# Antibody Fv variants against a bacterial small, acid-soluble spore protein of the alpha/beta type

Target sequence: MIKKEKPEIKTMDDVRLLPREEQTKWEIANELGYFDKIVASGWKSLTSRENGRIGGVLSARAKKKESVNSTKNEPEHGK

Starting Fv, with heavy (H:) and light (L:) chains each numbered sequentially: VH: QVQLQESGAEVMKPGASVKISCKATGYDFEFLPMEWVKQRPGHGLEWIGEILAEIDDAYYNEKFKGKATFTADTSSNTAYMQLSSLTSEDSAVYYCARNYSGMDYWGQGTTLTVSS VL: DIELTQSPATLSVTPGDSVSLSCRASQSILKLLHWYQQKSHESPRLLIKYASSLQSGIPSRFSGSGSGTDFTLSINSVETEDFGMYFCQQAGSDDYTFGGGTKLEIK

All structures and binding effects were predicted, not measured, and could be mistaken.

## CDR-L3 and the target's T47–R49 segment

For H:L32N with L:D94Y, predicted binding was essentially unchanged from the starting design, which was retained. H:N32 replaced packing on target L32 with a hydrogen bond to the backbone of target E31. L:Y94 gave up the aspartate's hydrogen bonds to target T47, S48 and R49 and lay against R49 and E50. The gains and losses may have cancelled.

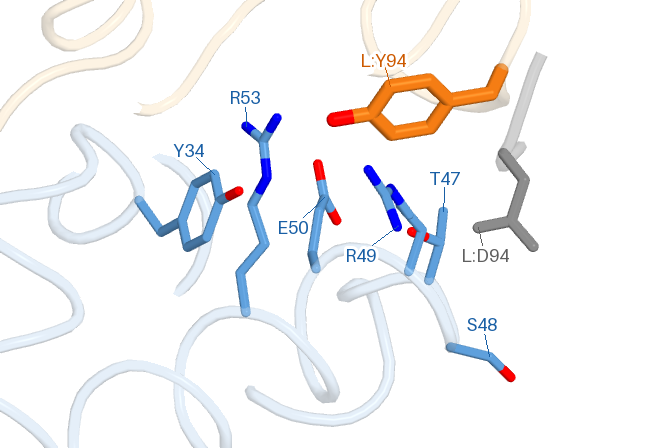
L:D94Y beside target T47, S48, R49 and E50, with the old side chain gray, the new one orange and target residues blue. In every panel, a dashed line is a polar contact in that particular model; the text follows the consensus of the predictions, so the two can differ.

The L:L30K and L:D94S variant was expected to bind more weakly than the best design so far. L:K30 lost the leucine's packing on target S41 and S45 and only grazed K44 and S45. Serine at L:94 made fewer hydrogen bonds and removed a negative charge near target R49, so either edit could have contributed.

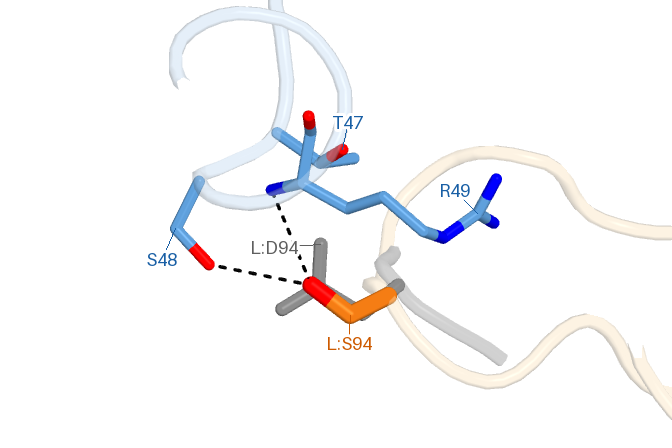
L:D94S with target T47, S48 and R49.

H:Y100F with L:D94E gave a stronger predicted binder, which became the best design so far. H:F100 still packed on target L32 and G33, without the tyrosine's hydrogen bond to the N30 backbone. L:E94 kept the bonds to the target's S48 and R49 backbone and added a salt bridge to R49. Its longer reach plausibly helped, although the edits were not tested separately.

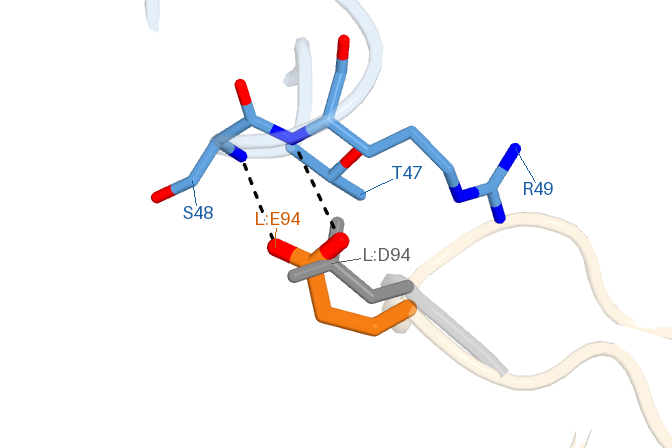
L:D94E with target T47, S48 and R49.

## Loops around the target's L32–K37 stretch

H:L32T with H:P33F was flagged for a possible loss of affinity. Threonine lost steady contact with target L32, while the phenylalanine packed on target L32, Y34 and R53. However, H:W47, H:L52 and H:D57 each lost a contact with target R49 or R53, suggesting that the bulky ring disturbed its neighbours.

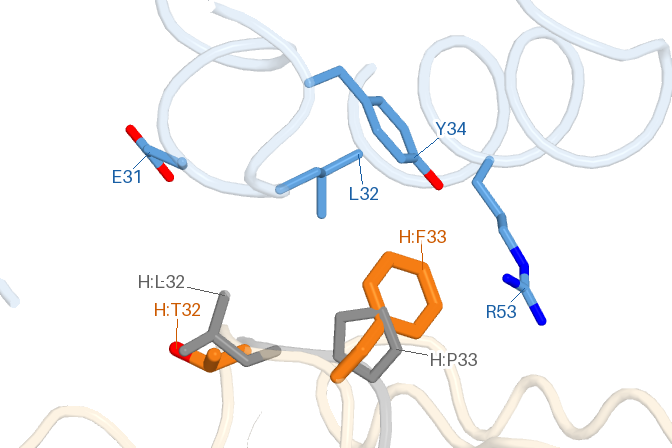
H:P33F and H:L32T with target E31, L32, Y34 and R53.

The predicted effect of H:D57Y with L:L32K was strongly negative. The complex could not be modelled reliably, so the new contacts were unknown. H:D57 had formed a salt bridge with target R53, and L:L32 had packed on target K37. Removing that acid and placing one lysine near another were both plausible liabilities.

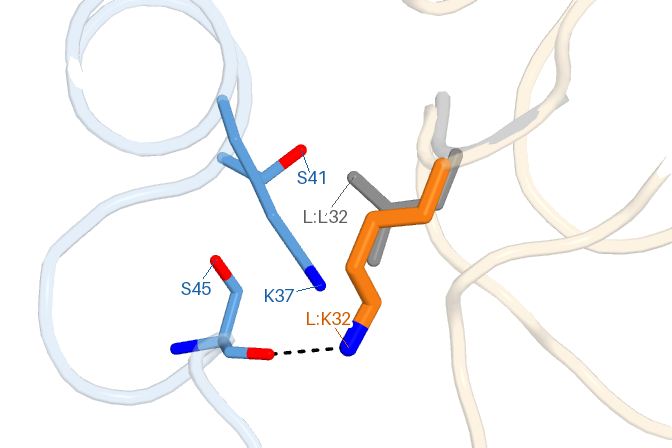
L:L32K with target K37, S41 and S45.

With L:Y50F and L:Y96N, predicted binding weakened. The CDR-L2 ring still packed on target D36 and K37, and L:96 made only marginal contact before and after. Packing was lost elsewhere, between H:W47 and target R49 and between H:F100 and target L32, perhaps because L:Y96 had supported nearby side chains.

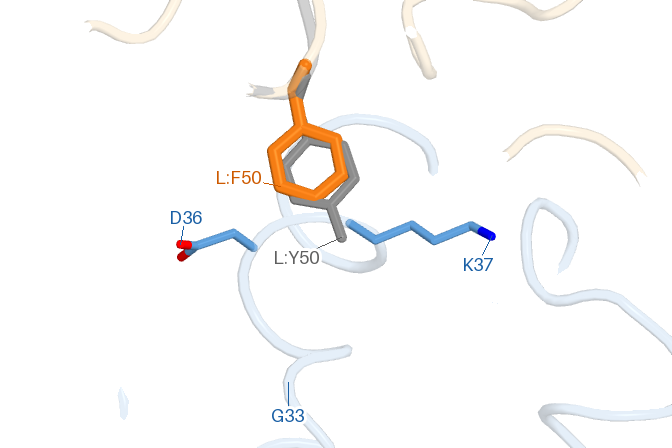
L:Y50F with target G33, D36 and K37.

The H:M103I and L:A91D variant was expected to bind more strongly than the best design so far, and replaced it. H:103 made no lasting target contact as either residue, and L:91 kept its backbone hydrogen bond to target K37. Nearby, H:S101 gained a hydrogen bond to target D36 and L:Y50 reached target A40, although H:F100 lost its packing on target L32. An acid near K37 may have been favorable, but no salt bridge appeared.

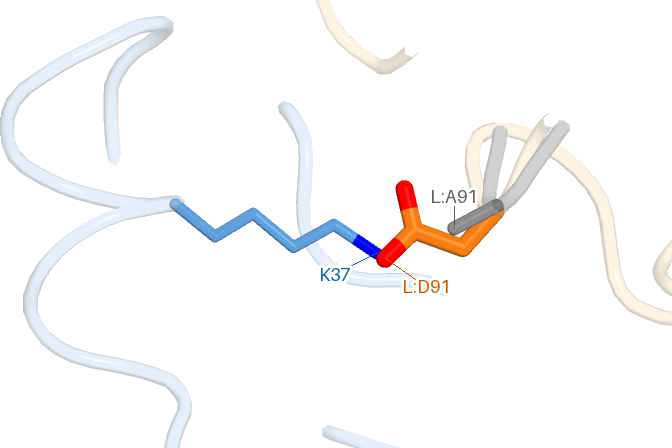
L:A91D with target K37.

Set against this design, H:N99I with L:Y50W was a weaker predicted binder. H:99 only brushed target L32 in either form. The tryptophan retained target D36 and K37 but lost A40. The L:K49 salt bridge to target D36 and an H:S101 hydrogen bond to target G33 also disappeared, suggesting that the larger ring fitted poorly.

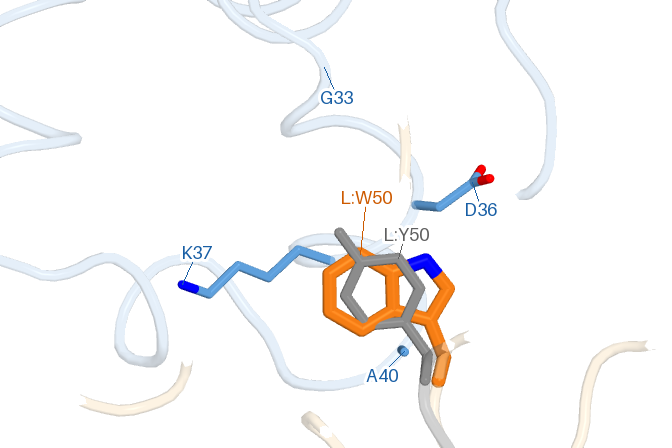
L:Y50W with target G33, D36, K37 and A40.

## CDR-H2, CDR-L3 and the target's arginines

H:F31T with H:E54Y was predicted to leave affinity about the same, and was not carried forward. H:31 remained peripheral. H:Y54 exchanged the glutamate's salt bridge to target R61 for packing on A60, while staying against V57. That bridge therefore appeared replaceable.

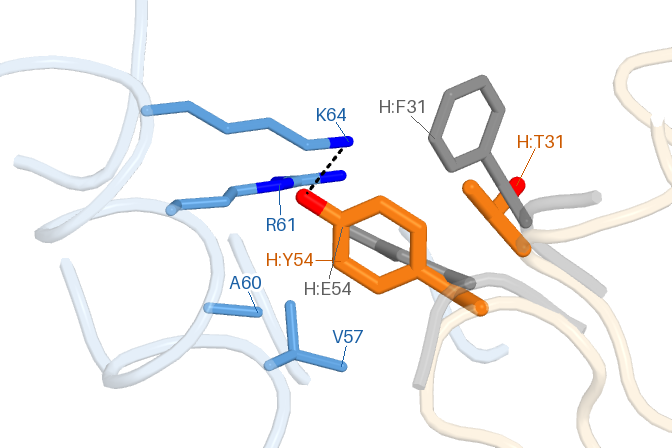
H:E54Y and H:F31T with target V57, A60, R61 and K64.

The computed effect of H:E54W with H:D57S was negative. Tryptophan packed on target V57 but lost the R61 bridge without reaching A60. Serine hydrogen-bonded to target R53 but could not pair with its charge. Since the previous variant had tolerated losing the R61 bridge, the R53 bridge seemed the costlier loss.

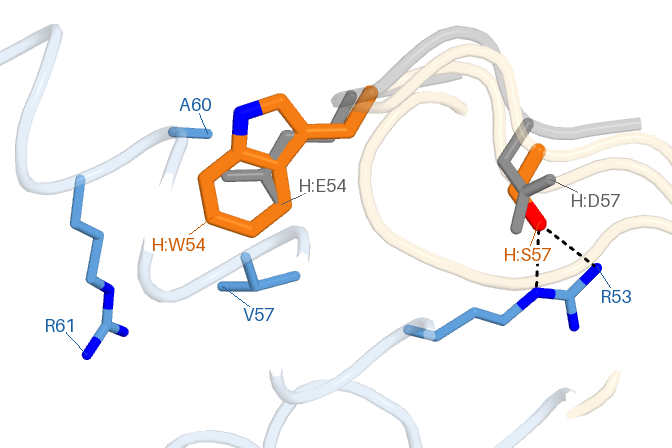
H:E54W and H:D57S with target R53, V57, A60 and R61.

For L:D91H with L:E94Y, predicted binding fell sharply. Histidine added packing on target K37, but tyrosine merely rested on target R49, losing the salt bridge and the hydrogen bonds to S48 and R49. Tyrosine had been tolerated at L:94 earlier, in place of aspartate and with a different partner edit. The larger penalty here may have reflected removing two acids from a basic surface, one of them a bridging glutamate.

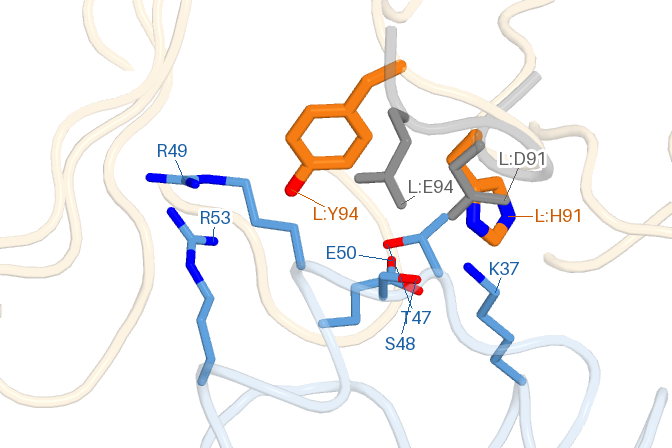
L:E94Y and L:D91H with target K37, T47, S48, R49, E50 and R53.

The H:E50Y and L:Y96N variant was expected to bind far more weakly than the best design so far. H:E50 had formed salt bridges with both target R49 and R53, whereas tyrosine only packed on and hydrogen-bonded to R53. L:N96 lost the packing on target R49 and the hydrogen bond to target E50. L:Y96N had appeared in a milder loss before, so removing the double bridge probably deepened this one.

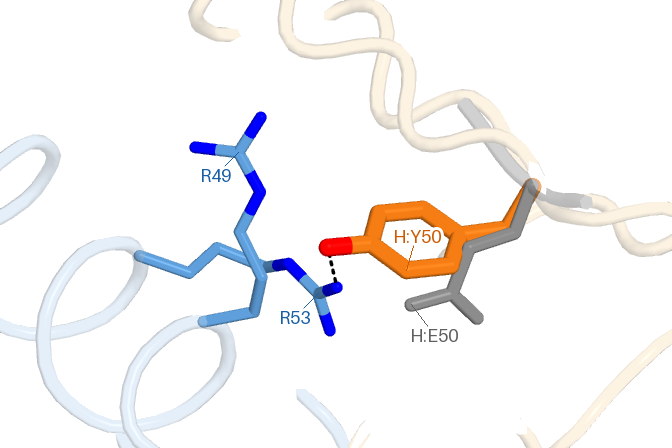
H:E50Y with target R49 and R53.

H:I55W with L:E94S gave a weaker predicted binder. Tryptophan covered the same target residues as isoleucine, R53, G56 and V57, while H:E50, H:L52 and H:E54 each lost some packing. L:S94 kept only its backbone hydrogen bond to target R49. Both crowding in CDR-H2 and the missing salt bridge were possible causes.

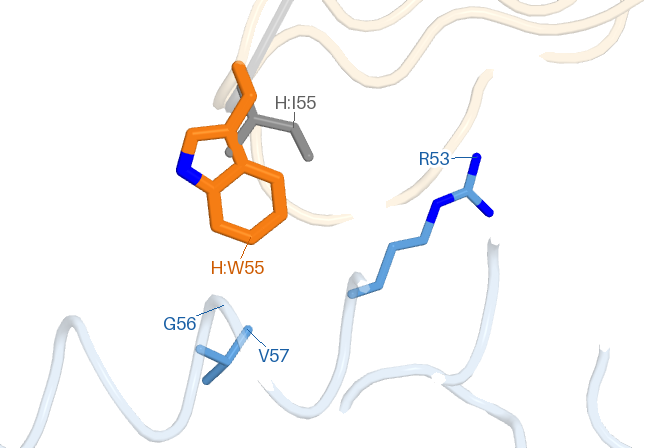
H:I55W with target R53, G56 and V57, the old binder laid onto the new pose.

## CDR-L1 and the surrounding loops

H:I51V with L:L32M was flagged as probably making no difference to affinity, and was not kept. H:51 had little contact with target R53 either way. Methionine preserved packing on target K37 and S45 but not S41, and H:F100 regained target L32. Both conservative edits appeared to be tolerated.

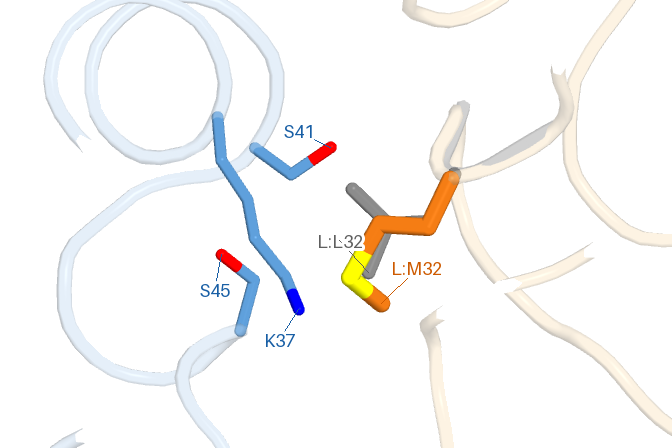
L:L32M with target K37, S41 and S45.

The predicted effect of H:F29L with L:L30D was positive, making this the best design so far. L:D30 still packed on target S41 and added a hydrogen bond that leucine could not form, while L:E94 gained packing on target T47. A small acid plausibly suited this polar site. H:29 had no steady target contact, although an indirect contribution remained possible.

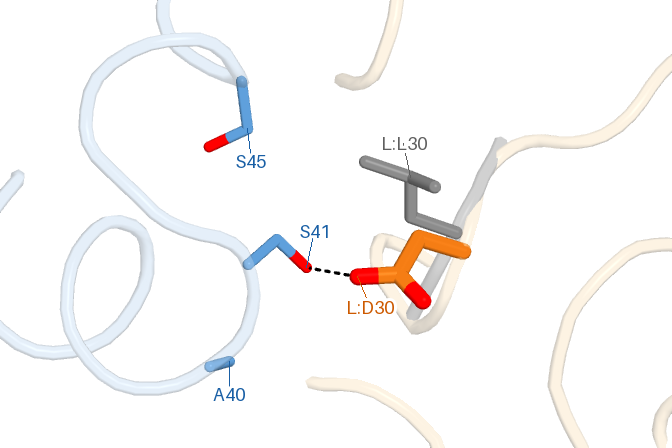
L:L30D with target A40, S41 and S45.

With H:F100R and L:E94S, predicted binding weakened. Arginine lost the ring's packing on target L32 and G33, and H:S101 lost its hydrogen bond to target D36. Serine again reduced L:94 to a backbone bond with target R49. Every variant containing L:S94 had fared worse, though always alongside another edit.

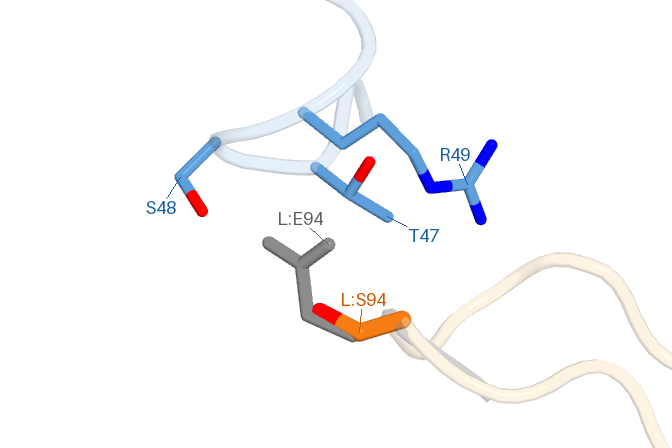
L:E94S with target T47, S48 and R49.

The H:L52D and L:D30L variant was expected to bind far more weakly than the best design so far. H:D52 gained a salt bridge to target R53 but lost packing on target L32, and H:D57 lost both its bonds to R53. Restoring L:L30 removed the hydrogen bond to target S41. A new bridge from L:D91 to target K37 did not compensate. The added acid may have competed with H:D57 for an arginine that was already well paired.

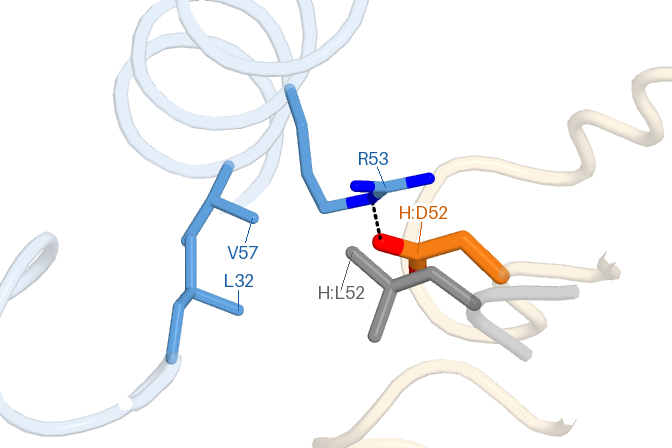
H:L52D with target L32, R53 and V57.

## The interface as a whole

The best design overall carried H:F29L, H:Y100F, H:M103I, L:L30D, L:A91D and L:D94E. It was predicted to bind far better than the starting Fv, with a confidently modelled interface.

Final sequence: VH: QVQLQESGAEVMKPGASVKISCKATGYDLEFLPMEWVKQRPGHGLEWIGEILAEIDDAYYNEKFKGKATFTADTSSNTAYMQLSSLTSEDSAVYYCARNFSGIDYWGQGTTLTVSS VL: DIELTQSPATLSVTPGDSVSLSCRASQSIDKLLHWYQQKSHESPRLLIKYASSLQSGIPSRFSGSGSGTDFTLSINSVETEDFGMYFCQQDGSEDYTFGGGTKLEIK

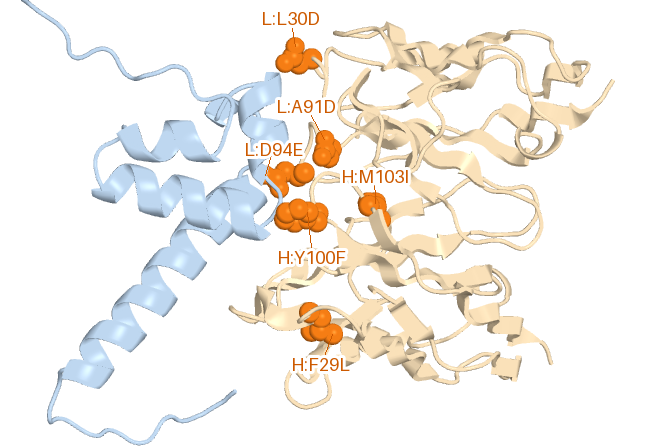
The final complex, with the target pale blue, the binder pale orange and side chains that differ from the start as orange spheres.

Because edits came in pairs, individual preferences remained inferences. The predictions favored acids around the target's central arginines: H:E50 bridging R49 and R53, H:D57 on R53, and L:E94 engaging R49 and the adjoining backbone. H:W47, H:Y59 and L:Y96 supplied aromatic packing against R49. Aspartates were also favored at L:30, beside target S41, and at L:91, near target K37.

Between these polar sites, the models favored hydrophobic side chains: H:L32, H:L52 and H:F100 on target L32, H:I55 on target G56 and V57, and leucine or methionine at L:32 on target K37. L:Y50, L:K49 and H:S101 together held the region around target D36. H:31, H:51 and H:54 appeared more permissive.

The predictions argued against removing the central acids, adding another at H:52, or introducing positive charge at L:30, L:32 or H:100. They also disfavored shrinking L:Y96 and placing bulkier rings at H:33, H:55 or L:50, where such edits coincided with lost neighbouring contacts.